# Mutating a nanobody against a HicB family protein

The target was a HicB family protein from *Lichenibacterium minor*: MKPYIGIVHHDAGSAYGVTFPDASGCFSASDTIDDVFVTAEEALGLWLETAAAEMSAIPQPRDLSVLRCDAHWVESFADAAFVIAVPSPARAFHVAA

The starting binder was a nanobody: QVQLVESGGGLVQAGGSLRLSCAVSGRTDDIAAVGWFRQAPGKEREFVATIIWSGDLPLYADSVKGRFTISRDTAKNMVFLQMNSLKIEDTALYYCAVILPRGGVIVVRARFVDYWGQGTQVTVSS

This is the structural model for those sequences.
Amino acid sequence: MKPYIGIVHHDAGSAYGVTFPDASGCFSASDTIDDVFVTAEEALGLWLETAAAEMSAIPQPRDLSVLRCDAHWVESFADAAFVIAVPSPARAFHVAA
Amino acid sequence: QVQLVESGGGLVQAGGSLRLSCAVSGRTDDIAAVGWFRQAPGKEREFVATIIWSGDLPLYADSVKGRFTISRDTAKNMVFLQMNSLKIEDTALYYCAVILPRGGVIVVRARFVDYWGQGTQVTVSS
Repeated sequence: MKPYIGIVHHDAGSAYGVTFPDASGCFSASDTIDDVFVTAEEALGLWLETAAAEMSAIPQPRDLSVLRCDAHWVESFADAAFVIAVPSPARAFHVAA
Repeated sequence: QVQLVESGGGLVQAGGSLRLSCAVSGRTDDIAAVGWFRQAPGKEREFVATIIWSGDLPLYADSVKGRFTISRDTAKNMVFLQMNSLKIEDTALYYCAVILPRGGVIVVRARFVDYWGQGTQVTVSS
């Protein structure tokens, strides 16, 4: 199972924001770098669960080398603080209720 | 207790431009994202563009990327959608939308929108 690439943005005085080129509309924000991955994983899980429930197409995650050449994402990668690979869950999502 | 007022819709010819505005008022210190969805006749409401409040990070639907630009005036709590190179397919009722925080998780889909505006019509003619 391939991970989804997350582009992490951090301007001074703001939260760490993660966008996912292959999970449009999925985003996470965390106040500390220590929470970036956990929060991104939670957001991706919810996005996947919601797409499945709505019977929406789920794009397959592309490799970083492919995404860096995608004209839609060139500026996002140029502005990124760093890039992460976020595993897509193969099993049922954990529901916080 | 978030109020959204859209403006800037209208009739425009294909290839033209239009700028939508959304004034966000009320409790604005606890917002995760503000953006735009649209609904064409006979279709479900679809994501267009959003800006993440805590970093001014724009996110676009593939169908509008490169043609539409979302921006924010932080001092006035306004969000703008500059729509260039308009196509007939862009004809829709455009809604401003607010998503409140769910911890640090933001999923920009209609079912997770907490506040909707009334909508402003954009009509693109040939």

The site combined a target strand around Phe27 with a helical face running from Glu42 to Glu54. In the binder's CDR3 loop, Gly104, Ile106 and Val108 formed backbone hydrogen bonds along the strand, while neighbouring side chains met the helix. CDR2 also covered target Phe27.

Nothing was measured in a laboratory: all structures and outcomes were computed. Numbering is sequential along each chain and follows no antibody scheme. Mutated residues always belong to the binder, and their contact partners to the target.

## Mutant 1

Gly104Arg/Val107Ala/Arg109Tyr replaced a glycine bonded to target Ala29, a valine against Leu46 and Trp47, and an arginine salt-bridged to Glu54. This mutant was predicted to bind far more weakly than the starting design, which remained the baseline. No reliable pose emerged, though shrinking Val107 may have removed important packing.

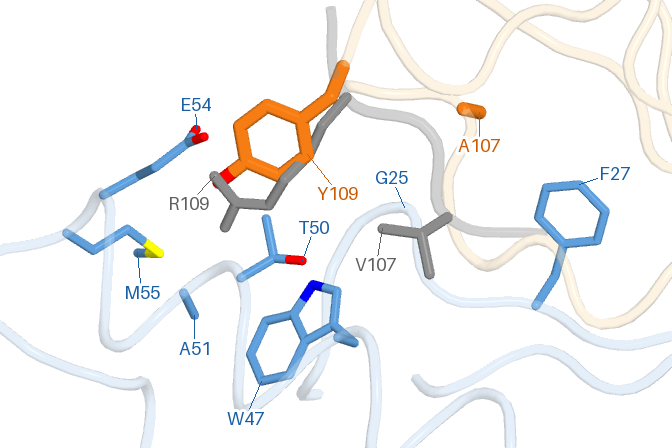
Arg109Tyr and Val107Ala near target Trp47, Thr50 and Glu54, with old side chains gray, new ones orange and target residues blue. The close-ups each come from a single predicted structure, whose polar contacts are dashed; the discussion ignores those that don't recur across predictions.

## Mutant 2

Of the residues changed in Ile52Leu/Gly55Ile/Asp56Pro/Ala110Pro, only Ile52 had a steady partner, target Phe27. The mutations helped predicted binding and entered the baseline. Leu52 kept that contact, Ile55 grazed Ala15 and Gly17, and binder Leu57 and Val108 gained packing. The prolines may also have stiffened the loops, but no single contribution was isolated.

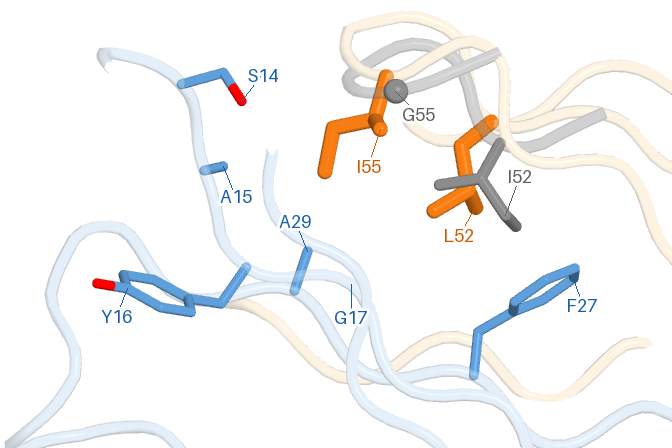
Gly55Ile and Ile52Leu near target Ala15, Gly17 and Phe27.

## Mutant 3

Ser54Asn/Arg109Leu/Phe112Thr changed a serine without steady contacts, the arginine paired with target Glu54, and a phenylalanine against Leu46 and Thr50. This mutant was expected to be better able to bind and became the baseline. Leu109 lay against target Trp47, Thr50 and Ala51, Thr112 retained Thr50, and Asn54 brushed Ser14. Nonpolar packing on the helix may have outweighed the lost salt bridge.

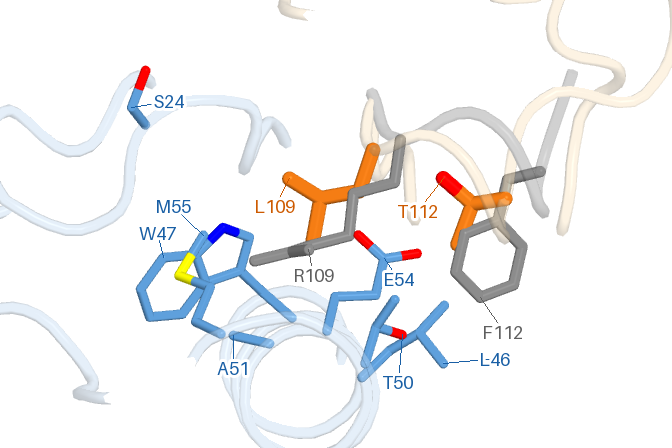
Arg109Leu and Phe112Thr near target Trp47, Thr50 and Ala51.

## Mutant 4

Leu57Lys/Arg102Pro/Ile106Arg altered a leucine against target His9, Gly17 and Thr19, an arginine against Leu46, and an isoleucine against Phe27. The modelled interaction became far weaker, and the baseline stood. No pose was trustworthy, but placing charges at two nonpolar contacts was probably costly.

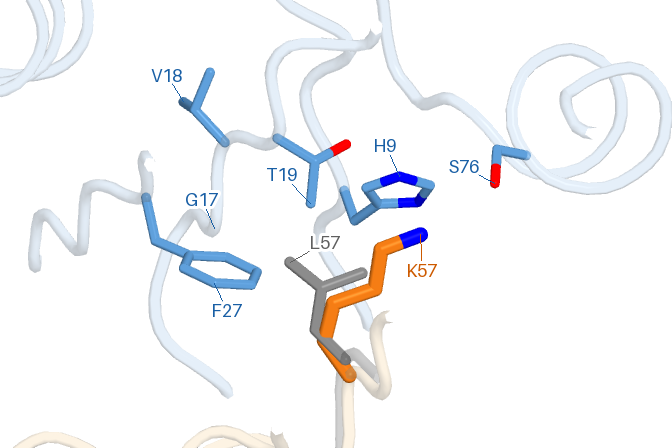
Leu57Lys, laid onto the earlier pose, near target His9, Gly17 and Thr19.

## Mutant 5

Leu52Met/Val105Pro/Pro110Leu/Arg111Gln changed one residue touching target Phe27, one touching Glu42, Ala43 and Leu46, and two touching Glu54. The predicted complex weakened greatly, and the mutant was dropped. Position 111 lost its salt bridge, and binder Gly104 its bond to Ala29. Proline restricts the backbone and may have distorted the strand pairing.

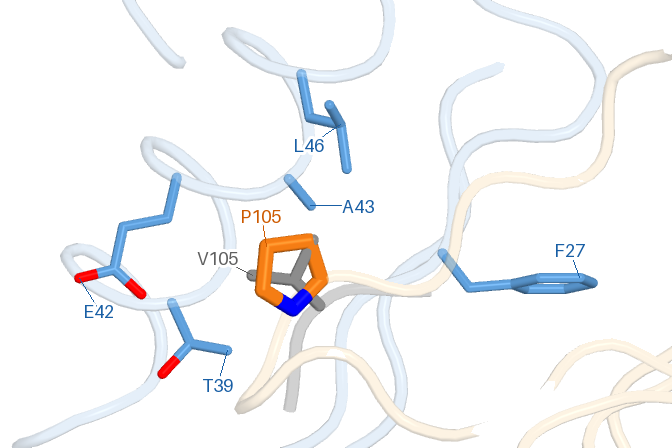
Val105Pro near target Glu42, Ala43 and Leu46.

## Mutant 6

Ile55Leu/Arg102Lys/Ile106Val exchanged the residues touching target Ala15, Leu46 and Phe27, respectively. It left a weaker predicted binder and was not kept. Val106 preserved the Phe27 contacts, but Leu55 and Lys102 only skimmed the target, suggesting a looser fit.

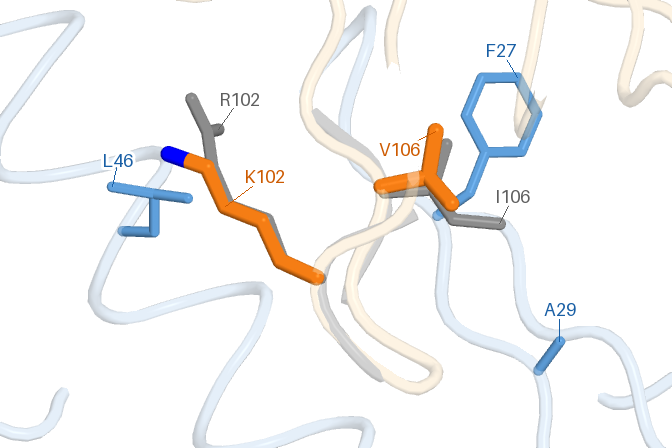
Ile106Val and Arg102Lys near target Phe27, Ala29 and Leu46.

## Mutant 7

Leu57Phe/Thr112Asp replaced the leucine against target His9, Gly17 and Thr19 and the threonine against Thr50. The mutant was predicted to bind much more weakly and was discarded. Phe57 lost Thr19, while Asp112 added a hydrogen bond to target Thr50. A bulky ring or a partly buried charge might have cost more than that bond repaid.

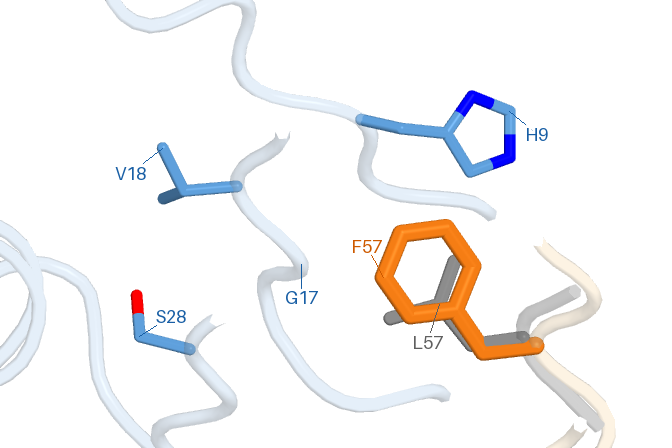
Leu57Phe near target His9 and Gly17, with the old binder laid onto the new pose.

## Mutant 8

Leu109Ile/Arg111Trp/Thr112Ser changed residues that together covered target Trp47, Thr50, Ala51 and Glu54. It severely hindered predicted binding and was set aside. Ile109 held only Thr50, Trp111 could not form the salt bridge, and Ser112 had no steady partner. The grip on the helix had apparently loosened.

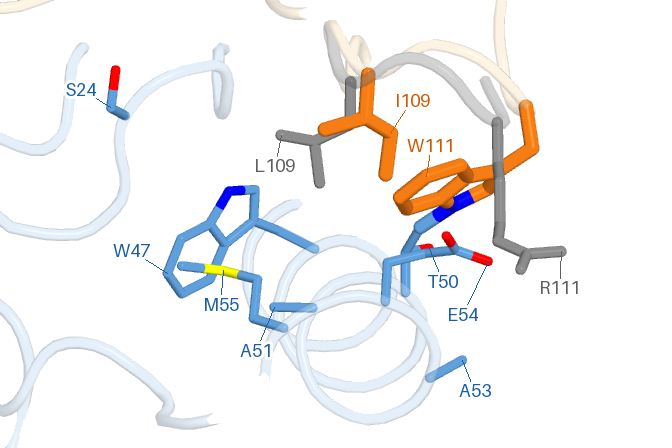
Leu109Ile and Arg111Trp near target Trp47, Thr50 and Glu54.

## Mutant 9

Ile55Gly/Leu57Ile/Arg111Lys altered the contacts with target Ala15, the patch around Gly17, and Glu54, respectively. The mutant was expected to be far less able to bind, so the baseline stayed. Neither Gly55 nor Ile57 held a steady contact, and Lys111 touched Glu54 without a salt bridge. Lost CDR2 packing was a plausible contributor.

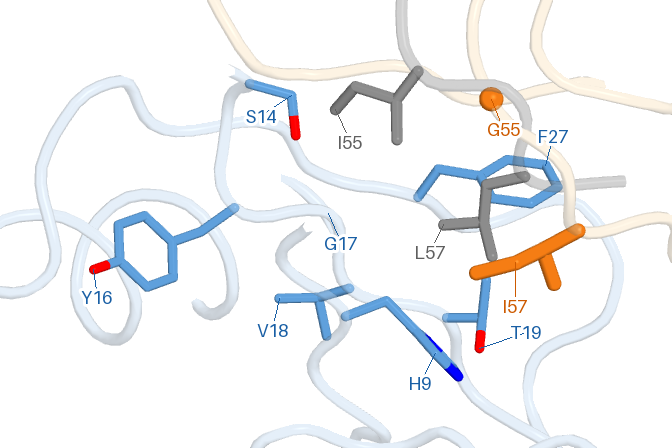
Leu57Ile and Ile55Gly near target His9, Gly17 and Thr19.

## Mutant 10

Thr50Leu/Leu52Pro/Leu57Met/Gly104Thr replaced two residues against target Phe27, the leucine against Gly17, and the glycine bonded to Ala29. The computed interaction was far weaker, and the mutations were dropped. Without a dependable pose the cause was uncertain, although proline could have deformed CDR2.

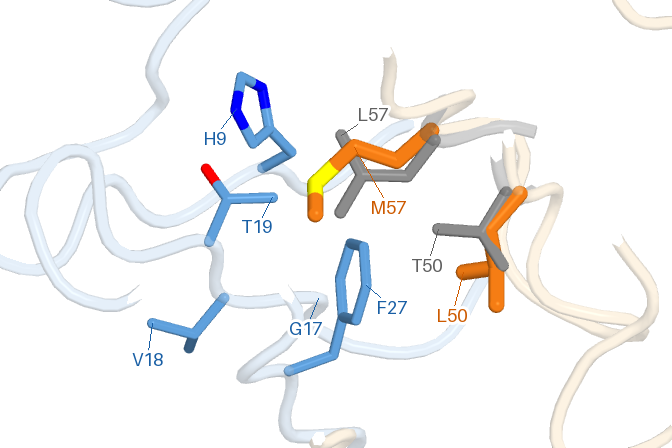
Leu57Met and Thr50Leu, laid onto the earlier pose, near target Gly17 and Phe27.

## Mutant 11

Ile55Gly/Leu57Ile/Leu109Tyr changed the CDR2 contacts around target Ala15 and Gly17 and the leucine against Trp47, Thr50 and Ala51. The modelled complex weakened sharply, leaving the baseline unchanged. No credible pose was found. Tyrosine may have crowded the helix, but both CDR2 mutations had also appeared in mutant 9.

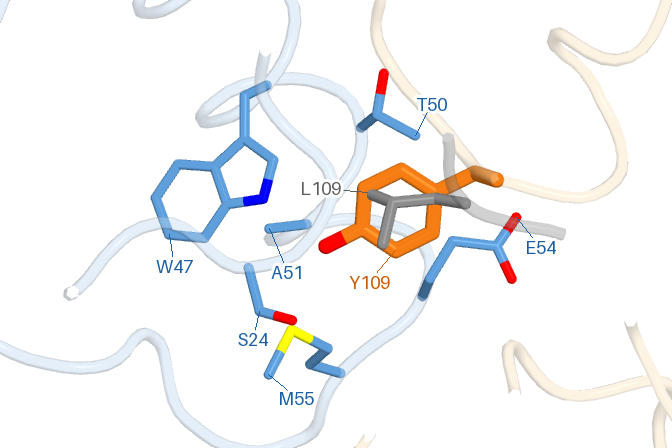
Leu109Tyr near target Trp47, Thr50 and Ala51.

## Mutant 12

Leu59Lys/Val108Gln/Pro110Arg replaced a leucine against target Ser24, Phe27 and Trp73, a valine contacting Gly25 and Phe27, and a proline against Glu54. It left a far weaker predicted binder, with no reliable pose, and was discarded. Polar side chains probably suited this aromatic surface poorly.

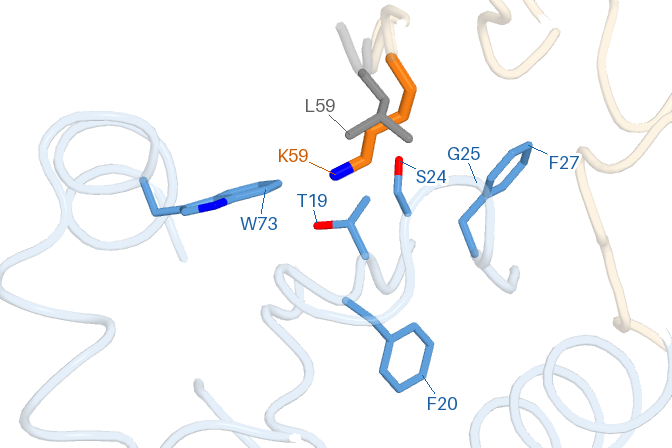
Leu59Lys near target Ser24, Phe27 and Trp73.

## Mutant 13

Asp29Phe/Val105Ile/Val107Leu changed an aspartate without steady contacts and two valines facing target Glu42, Ala43, Leu46 and Trp47. The mutant was predicted to bind more weakly and was not retained. Ile105 lost Leu46, while Leu107 gained Cys26. The larger side chains may have fitted less well between strand and helix.

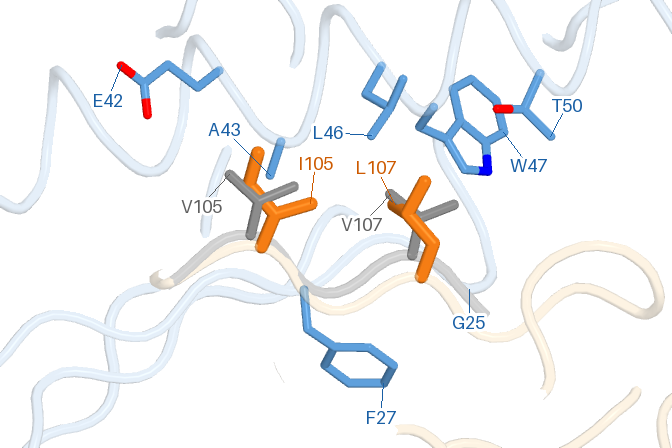
Val107Leu and Val105Ile near target Ala43, Leu46 and Trp47.

## Mutant 14

Asp30Gly/Pro58Thr changed two residues with no steady target contact. It helped predicted binding and became the baseline. Neither new residue engaged the target, but binder Ile55 gained target Ala29, and binder Leu109 gained target Met55. The benefit was presumably indirect, perhaps through altered loop flexibility.

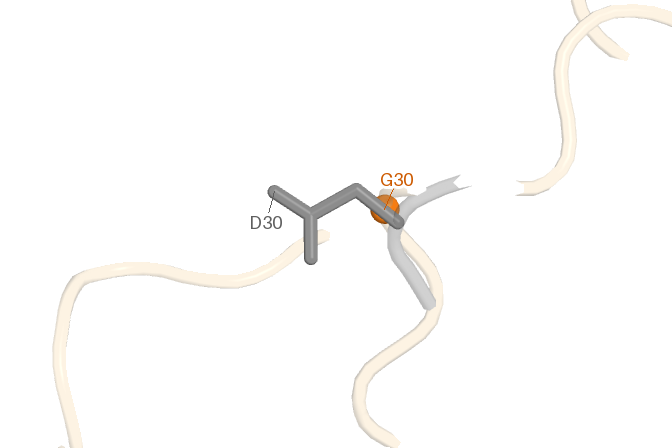
Asp30Gly, with no target residue close enough to be drawn.

## Mutant 15

Leu52Met/Arg102Tyr/Pro110Tyr/Thr112Gln replaced residues touching target Phe27, Leu46 (lightly), Glu54 and Thr50, respectively. The mutant was expected to be less able to bind and was dropped. Tyr110 and Gln112 made hydrogen bonds, but Tyr102 had no steady partner and binder Leu59 lost Trp73. These mixed changes offered no clear explanation.

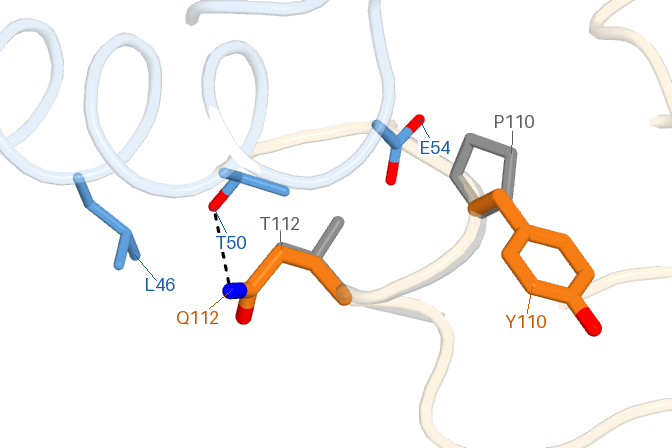
Thr112Gln and Pro110Tyr near target Leu46, Thr50 and Glu54.

## Mutant 16

Leu52Lys/Ile106Arg changed two side chains resting on target Phe27. The predicted interaction became far weaker, and the baseline was retained. No pose was dependable. As in mutant 4, the likely penalty was drawing charged groups out of water into a nonpolar contact.

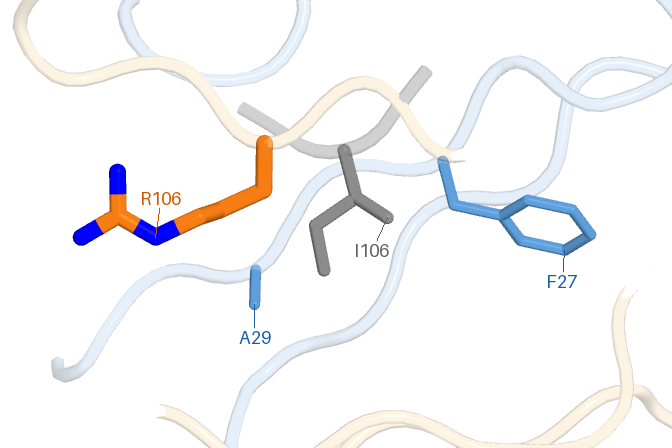
Ile106Arg near target Phe27 and Ala29.

## Mutant 17

Ala32Gly/Leu57Ile/Arg111Gly replaced an alanine without steady contacts, a leucine against target His9 and Gly17, and an arginine contacting Ala53 and Glu54. The modelled complex stayed about as strong, and the baseline stood. Ile57 met Gly17, Thr19 and Phe27, while Gly111 kept the backbone hydrogen bond to Glu54. The arginine side chain was perhaps dispensable because this baseline already lacked its salt bridge.

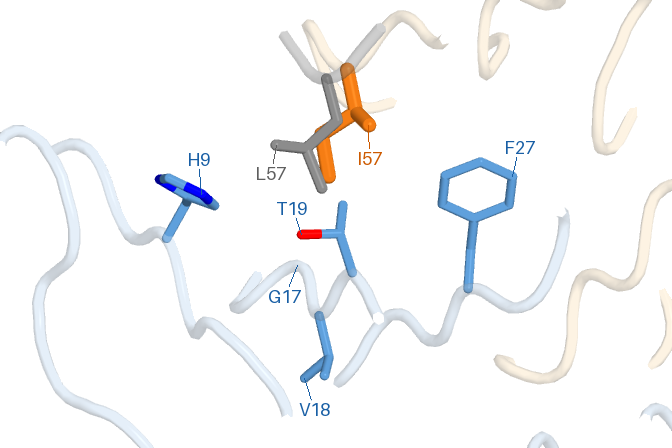
Leu57Ile near target Gly17, Thr19 and Phe27.

## Mutant 18

In Ala32Gly/Leu57Ile/Ile99Val, only the old leucine had steady partners, target His9 and Gly17. The mutations left a roughly equal predicted binder and were not adopted. Ile57 rested against Gly17 and Phe27, apparently a fair exchange. This suggested that the losses in mutants 9 and 11 depended on their other mutations or on the earlier baseline.

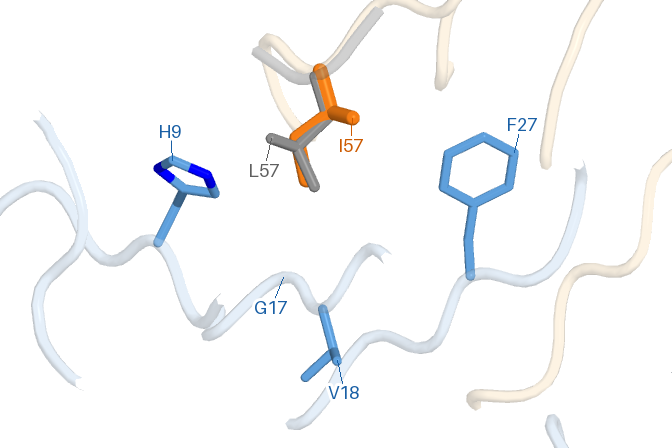
Leu57Ile near target His9, Gly17 and Phe27.

## The final design and the target's preferences

The best design was mutant 14, which also carried the mutations of mutants 2 and 3 and was predicted to bind far better than the start: QVQLVESGGGLVQAGGSLRLSCAVSGRTDGIAAVGWFRQAPGKEREFVATILWNIPLTLYADSVKGRFTISRDTAKNMVFLQMNSLKIEDTALYYCAVILPRGGVIVVLPRTVDYWGQGTQVTVSS

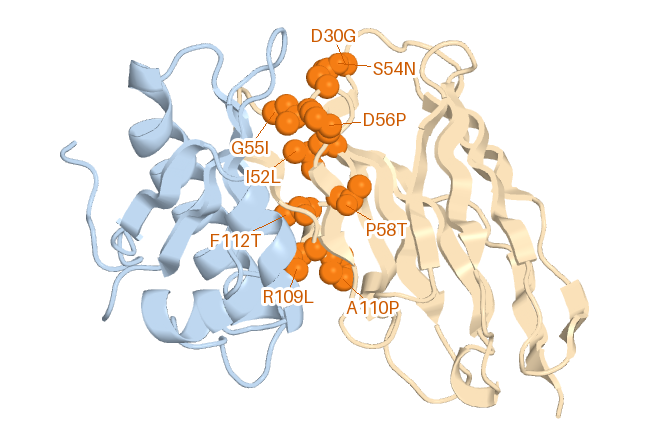
The final complex, with the target pale blue, the binder pale orange and side chains that differ from the start as orange spheres.

The predictions favored a CDR3 backbone paired with target Ala29, Phe27 and Gly25 through binder Gly104, Ile106 and Val108. Against the helix, they favored compact valines at binder positions 105 and 107, leucine at 109 and threonine at 112. Binder Pro110 and Arg111 met target Glu54, although a salt bridge there did not appear essential.

Target Phe27 was best surrounded by uncharged, mostly aliphatic side chains: binder Thr50, Leu52, Leu59, Ile106 and Val108. Isoleucine at binder position 55 and leucine or isoleucine at 57 extended this packing toward target Gly17.

Because mutations came in groups, each preference remained an inference. Taken together, the predictions favored avoiding charges at binder positions 52, 57, 59 and 106, proline at 52 or 105, aromatic rings at 57 or 109, and changes of size at 107.